# An antibody Fv against an Acinetobacter AlpA family protein

The starting design is an antibody Fv that sits against a helix and the following loop of an AlpA family phage regulatory protein from Acinetobacter. All structures and binding effects here are computed estimates that await experimental testing.

Target: MQKLRLTKNEVCHILSIKADKLAKLIQTDVSFPRPIKDGIARQAPVYFDRQDVESWWSNKKASNDPNAVLSA

Starting design: VH: EVQLVQSGAEVKKPGASVKVSCKASGYTFTNYGMHWVRQAPGQGLEWIGYILPRNGRTTYRRKFQGRVTMTADTSTSTVYMELSSLRSEDTAVYYCARDNGDSISFAYWGQGTLVTVSS VL: DVQVTQSPSSLSASVGDRVTITCRSSQSLEDEFDKIFVSWYLHKPGKAPQLLIYENSKRASGVPDRFSGSGSGTDFTLTISSLQPEDFATYYCQQVWDQLTTFGQGTKVEIK

Predicted complex (target, then binder):
């Protein structure tokens, strides 16, 4: 069973990364999917499209970049 | 060896457009964002925006929105930046710079392209 | 938009001097994990900028250990512990927030 949208914790789980690494990706990696706010409030929940996250990882694998795997 | 080689200097009149190229080699072109930074005479560094060559996605600093267009040609590993409606204030050296994949820090820069806008 | 301001705009120093350059942001640059994405560059006329420091305090490859970065909140510092002849240049801080970036206006370090 696959969720269509993921929380930050779920993204960390499927990418096998810690929360601080995800925070870095969101802030500084221009290729990483932009989070989607569910509302305009400052505290509104933030989600990621599952397909976008999977596509991002697939592009990292397909890159054959020796540093991409080490960065994760 | 990572190399970014830019096109030659340009002289333009106000109101014209300029298109600067940046050819990349020594790495997988589609794995990194390409940024553009300029420096006007006597001024500091000014970030313009970036393009992701893999899918063509761009983000521009608000100041340049509507005047700048970045494109990438993956078959030639080349990024282009076009700036339109040129003014004398756009006289600057324009640099392409590659990010670090997972961070916006620039260890690799092109040699710079002088664009002169004069009447 | 996040803005950063450097001070001083210029300074004069001698070889061997300790030099400190400050970068102040319009908002805290600490993420929720206290991570900071501030970089420092050296720039000489006619050359491309050179990355010195990234992620606040990490030296880029090949950068001598006389260069160090530090700071927290809104205030960040580049320190050159013993200025060398090749260090006379203009220095820029760079902040990164929400996949956007800006540079400080620069600090020119001149020979006294």

HC and LC mark the binder's heavy and light chains, each numbered sequentially. LC F33 and F37 lie along the target helix, while HC D102 and LC E55 form salt bridges with target K24. HC I104 and LC Q99 hydrogen-bond to the target backbone where the helix ends, and HC Y50 and L52 cover target V30 in the loop.

## The HC rim and the LC contacts

Trial 1 substitutes T to S at HC position 28 and is predicted to be harmless, leaving the starting design as the incumbent, the best so far. Threonine only grazes target S63 and serine makes no lasting contact, so little seems to depend on the lost methyl group.

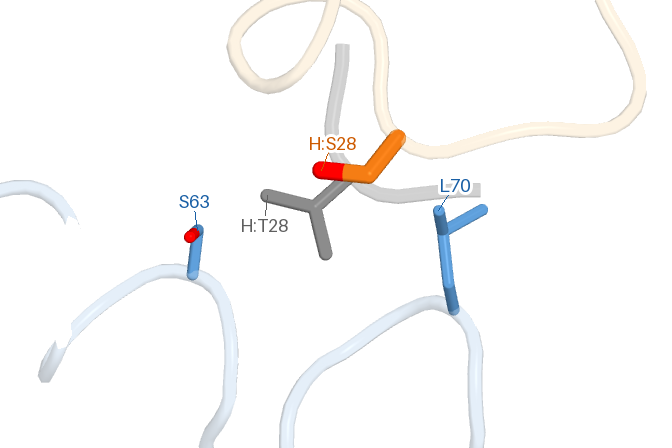
T to S at HC position 28 with target S63 and L70, showing the old side chain in gray, the new in orange and target residues in blue. The close-ups each come from a single predicted structure, whose polar contacts are dashed; only those that persist from model to model count as bonds in the text.

Trial 2, Q to M at LC position 99, ranks far lower. Glutamine hydrogen-bonds to the backbone of target I26, D29 and F32, and its main chain pairs with that of Q27. The variant cannot be placed reliably, plausibly because methionine has similar reach but no amide to donate and accept hydrogen bonds.

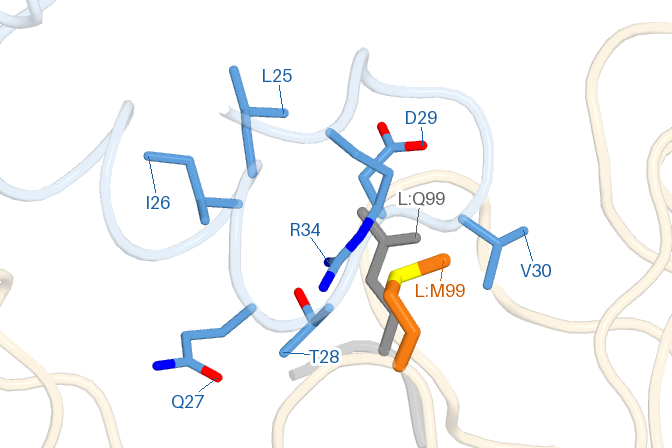
Q to M at LC position 99, overlaid on the earlier pose, with target I26, Q27, D29 and V30.

Trial 3 combines L to I at HC position 52, W to Y at LC position 97 and Q to F at LC position 99. By the model, it is far less likely to bind. HC L52 had rested against target V30 and S31, and LC W97 against Q27; the new pose is uncertain. Losing the glutamine amide again could explain the result, though the other substitutions may contribute.

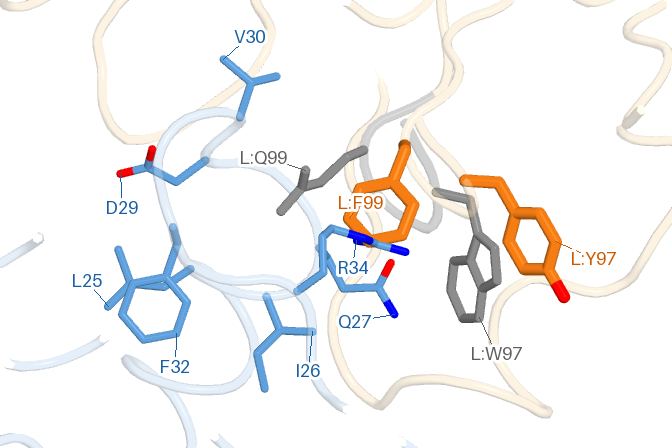
Q to F at LC position 99 and W to Y at LC position 97, overlaid on the earlier pose, with target Q27, V30 and F32.

Trial 4, F to H at LC position 37, ranks about level, and the incumbent stays. Phenylalanine spans target K24, Q27 and T28, whereas histidine keeps only T28. A smaller flat ring appears sufficient here.

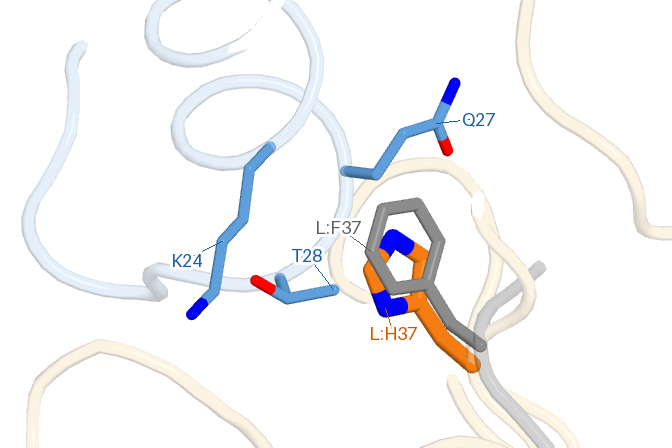
F to H at LC position 37 with target K24, Q27 and T28.

In trial 5, K to D at LC position 35 is predicted to be neutral and is not kept. Both residues merely brush target D20, which may be why reversing the charge matters little. Elsewhere, HC N31 loses its packing against target S63.

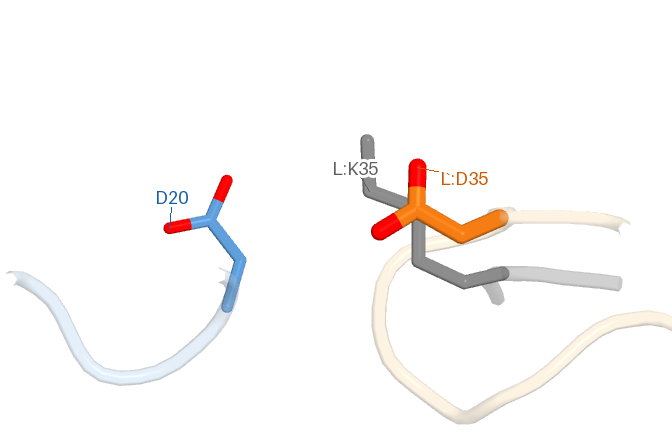
K to D at LC position 35 with target D20.

## Around the helix end and target V30

Trial 6 makes three HC substitutions: Y to V at position 50, G to W at position 101 and D to A at position 102. It ranks lower. Tyrosine had covered target V30, glycine had skimmed D29 and K60, and aspartate had formed salt bridges with K21 and K24. Without a dependable new pose, reduced packing, added bulk and lost charge all remain possible causes.

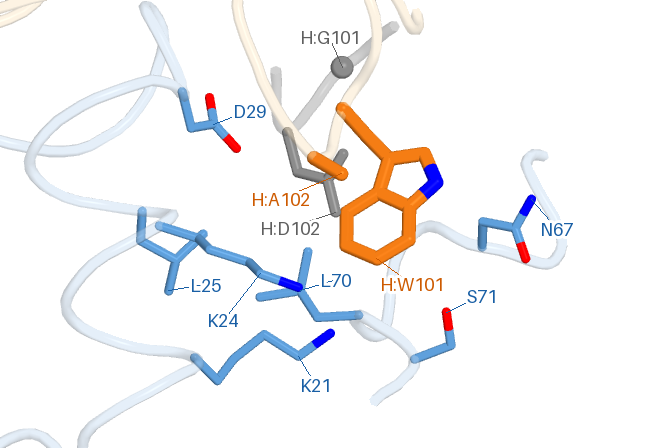
D to A at HC position 102 and G to W at HC position 101 with target K21, K24 and D29.

Trial 7, D to E at LC position 98, is predicted to be helpful and becomes the incumbent. The longer acid keeps the backbone hydrogen bond to target Q27 but gives up the salt bridge with R34. Meanwhile, HC I104 gains a backbone hydrogen bond to target T28 as HC D102 loses one. These contacts do not clearly explain the gain.

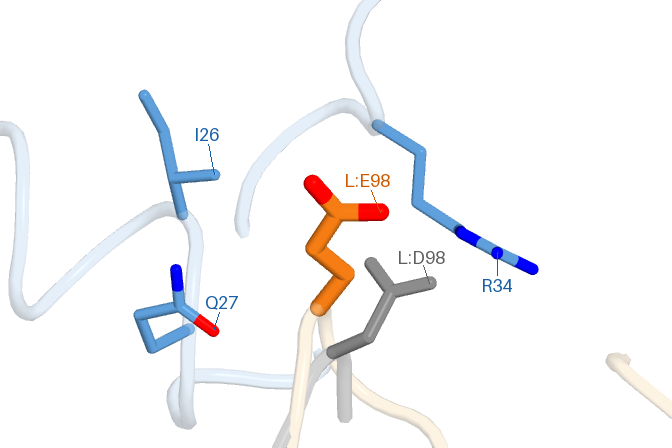
D to E at LC position 98 with target I26, Q27 and R34.

Trial 8 substitutes D to N at both HC positions 99 and 102, and ranks lower. HC position 99 remains in marginal contact with target V30. HC N102 trades the salt bridge with target K24 for a backbone hydrogen bond to T28, while HC I104 loses both its hydrogen bonds to T28. These losses may explain the drop, but neither substitution is tested alone.

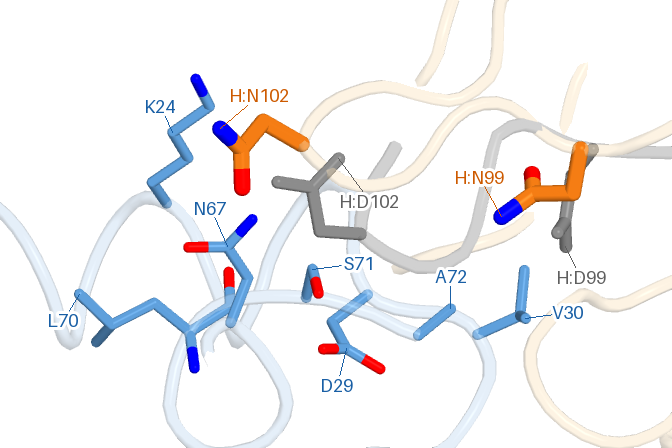
D to N at HC positions 99 and 102 with target K24, D29, V30 and N67.

With Y to L at HC position 50 and R to D at HC position 57, trial 9 is predicted to be very harmful. Leucine still meets target V30, but aspartate makes none of arginine's hydrogen bonds to the backbone of V30, S31 and F32. Backbone carbonyls need a donor, which a carboxylate cannot supply. That is a plausible cause, alongside HC I104 again losing its bonds to target T28.

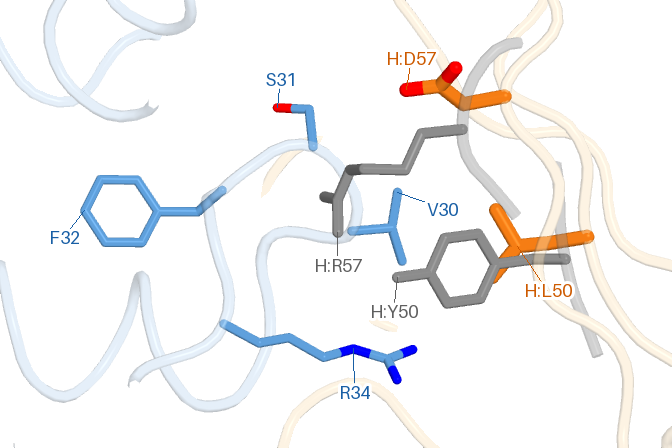
R to D at HC position 57 and Y to L at HC position 50 with target V30, S31, F32 and R34.

Trial 10 pairs R to K at HC position 57 with N to Q at HC position 100. It ranks higher, and both substitutions enter the incumbent. Lysine remains a donor, though of arginine's three backbone partners it keeps only target V30. Neither residue at HC position 100 touches the target steadily, so the contacts leave the improvement unexplained.

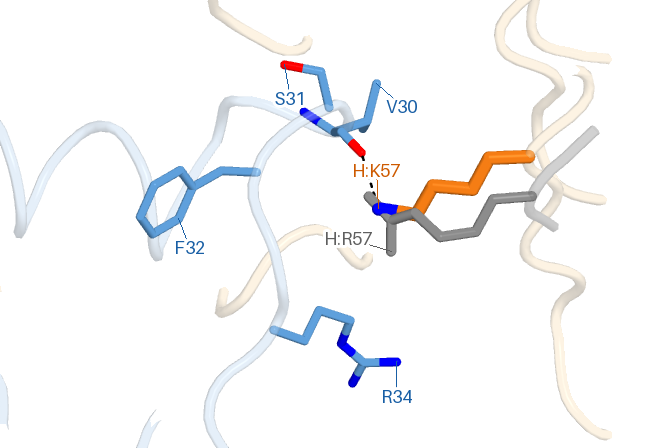
R to K at HC position 57 with target V30, S31, F32 and R34.

## The central patch and its flanks

Trial 11 brings together N to D at HC position 31, G to A at HC position 33 and W to Y at LC position 97. The model finds it less likely to bind. Where asparagine only grazed target S63, HC D31 hydrogen-bonds to S63 and the backbone of D65, but also puts its negative charge beside that aspartate. Alanine just reaches target V30, and tyrosine touches Q27 more lightly than tryptophan did. Repulsion may outweigh the new bonds, although LC E98 and Q99 also each lose a bond to the target backbone.

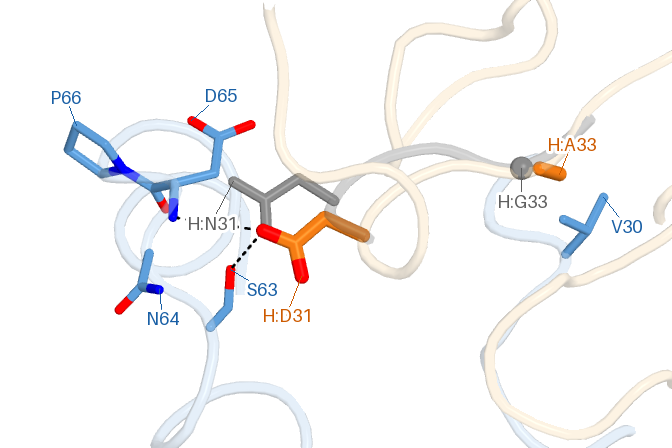
N to D at HC position 31 and G to A at HC position 33 with target V30, S63 and D65.

Trial 12 substitutes Y to M at HC position 50, D to T at HC position 102 and S to Y at HC position 103, a set predicted to be harmful. Methionine still lies against target V30 but lacks the hydrogen bond that the incumbent's tyrosine makes to its backbone. Threonine gives up the salt bridge with target K24. New contacts to that lysine, packing from HC Y103 and a salt bridge from LC E55, apparently do not compensate.

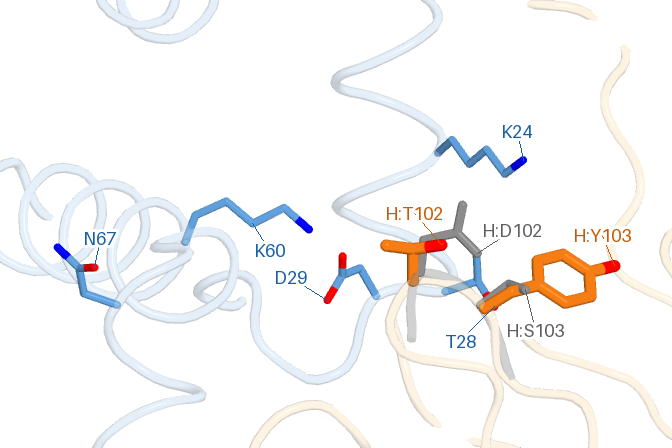
D to T at HC position 102 and S to Y at HC position 103 with target K24, T28 and D29.

Trial 13 combines G to A at HC position 33, W to Y at LC position 97 and T to V at LC position 101. More likely to bind by the model, it becomes the incumbent. Alanine settles against target V30, where glycine made no steady contact, and tyrosine preserves the packing against Q27. LC position 101 stays off the target, while the salt bridge to target K8 passes from LC E32 to LC D31. The first two substitutions also appear in trial 11, so the different outcome could reflect keeping HC N31, adding LC V101, or both.

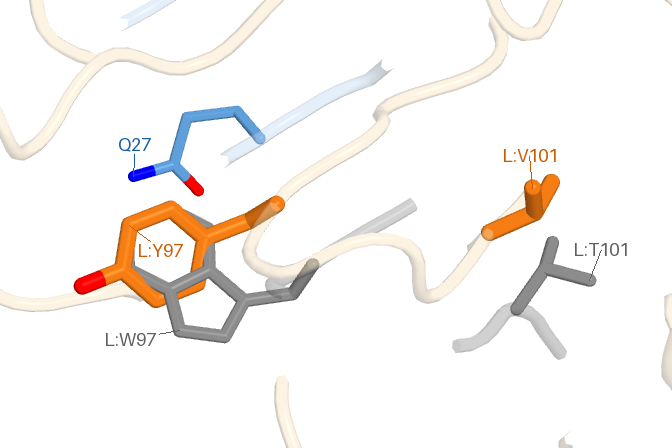
W to Y at LC position 97 and T to V at LC position 101 with target Q27.

## The helix face at target K24

Trial 14 introduces G to K at HC position 101, S to E at HC position 103 and E to Y at LC position 55, and ranks lower. The two HC positions, previously in faint contact, form salt bridges with target D65 and K24 respectively. LC Y55 still leans on target K24 but loses glutamate's salt bridge. The cost of stripping water from the new charges may exceed their benefit, though the contacts do not settle this.

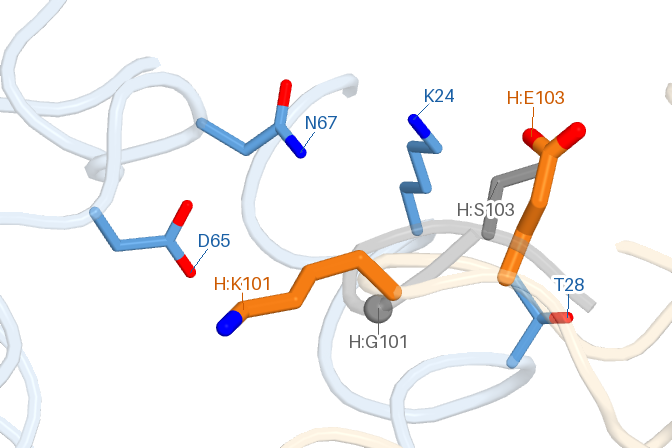
G to K at HC position 101 and S to E at HC position 103 with target K24, T28 and D65.

In trial 15, F to M at LC position 37 ranks far lower. Phenylalanine had covered target K24, Q27 and T28, and the variant finds no reliable pose. Since histidine is tolerated in the starting design, a rigid, flat ring may matter more here than hydrophobicity alone.

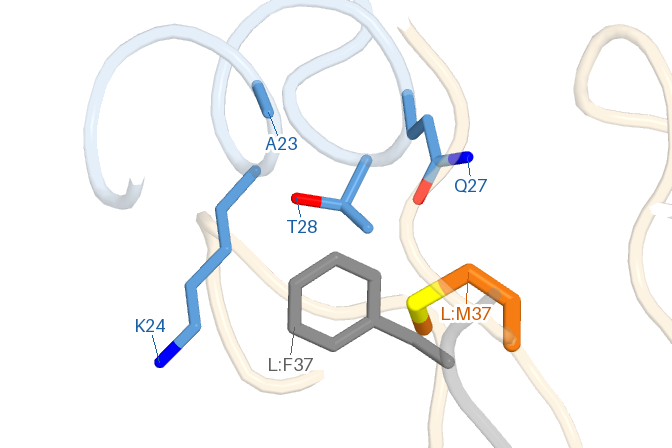
F to M at LC position 37 with target A23, K24, Q27 and T28.

## The whole interface

The best design comes from trial 13. It ranks far higher than the start, with moderate confidence in its predicted interface. Its new residues are HC A33, K57 and Q100, and LC Y97, E98 and V101.

Final design: VH: EVQLVQSGAEVKKPGASVKVSCKASGYTFTNYAMHWVRQAPGQGLEWIGYILPRNGKTTYRRKFQGRVTMTADTSTSTVYMELSSLRSEDTAVYYCARDQGDSISFAYWGQGTLVTVSS VL: DVQVTQSPSSLSASVGDRVTITCRSSQSLEDEFDKIFVSWYLHKPGKAPQLLIYENSKRASGVPDRFSGSGSGTDFTLTISSLQPEDFATYYCQQVYEQLVTFGQGTKVEIK

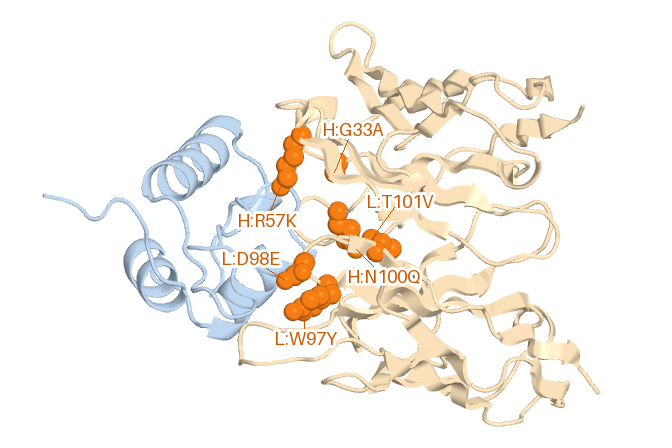
The final complex, with the target in pale blue, the binder in pale orange and side chains that differ from the start as orange spheres.

The predictions favor a binder that grips the target's helix end and adjoining loop, from K24 to F32. The clearest preferences, drawn from single substitutions, are glutamine at LC position 99 to bond with the target backbone, an aromatic ring at LC position 37 against the helix, and glutamate over aspartate at LC position 98.

Combined substitutions suggest, less firmly, a positively charged donor at HC position 57 for the loop backbone, and acids at HC position 102 and LC position 55 for target K24. The favored design also surrounds target V30 with nonpolar surface from HC A33, Y50, L52 and I104, and preserves the backbone bonds from HC I104 to target T28.

The predictions argue against a nonpolar residue at LC position 99 or methionine at LC position 37 and, more tentatively, against acids at HC positions 31 and 57 or a neutral residue at HC position 102. Extra salt bridges alone do not assure better predicted binding.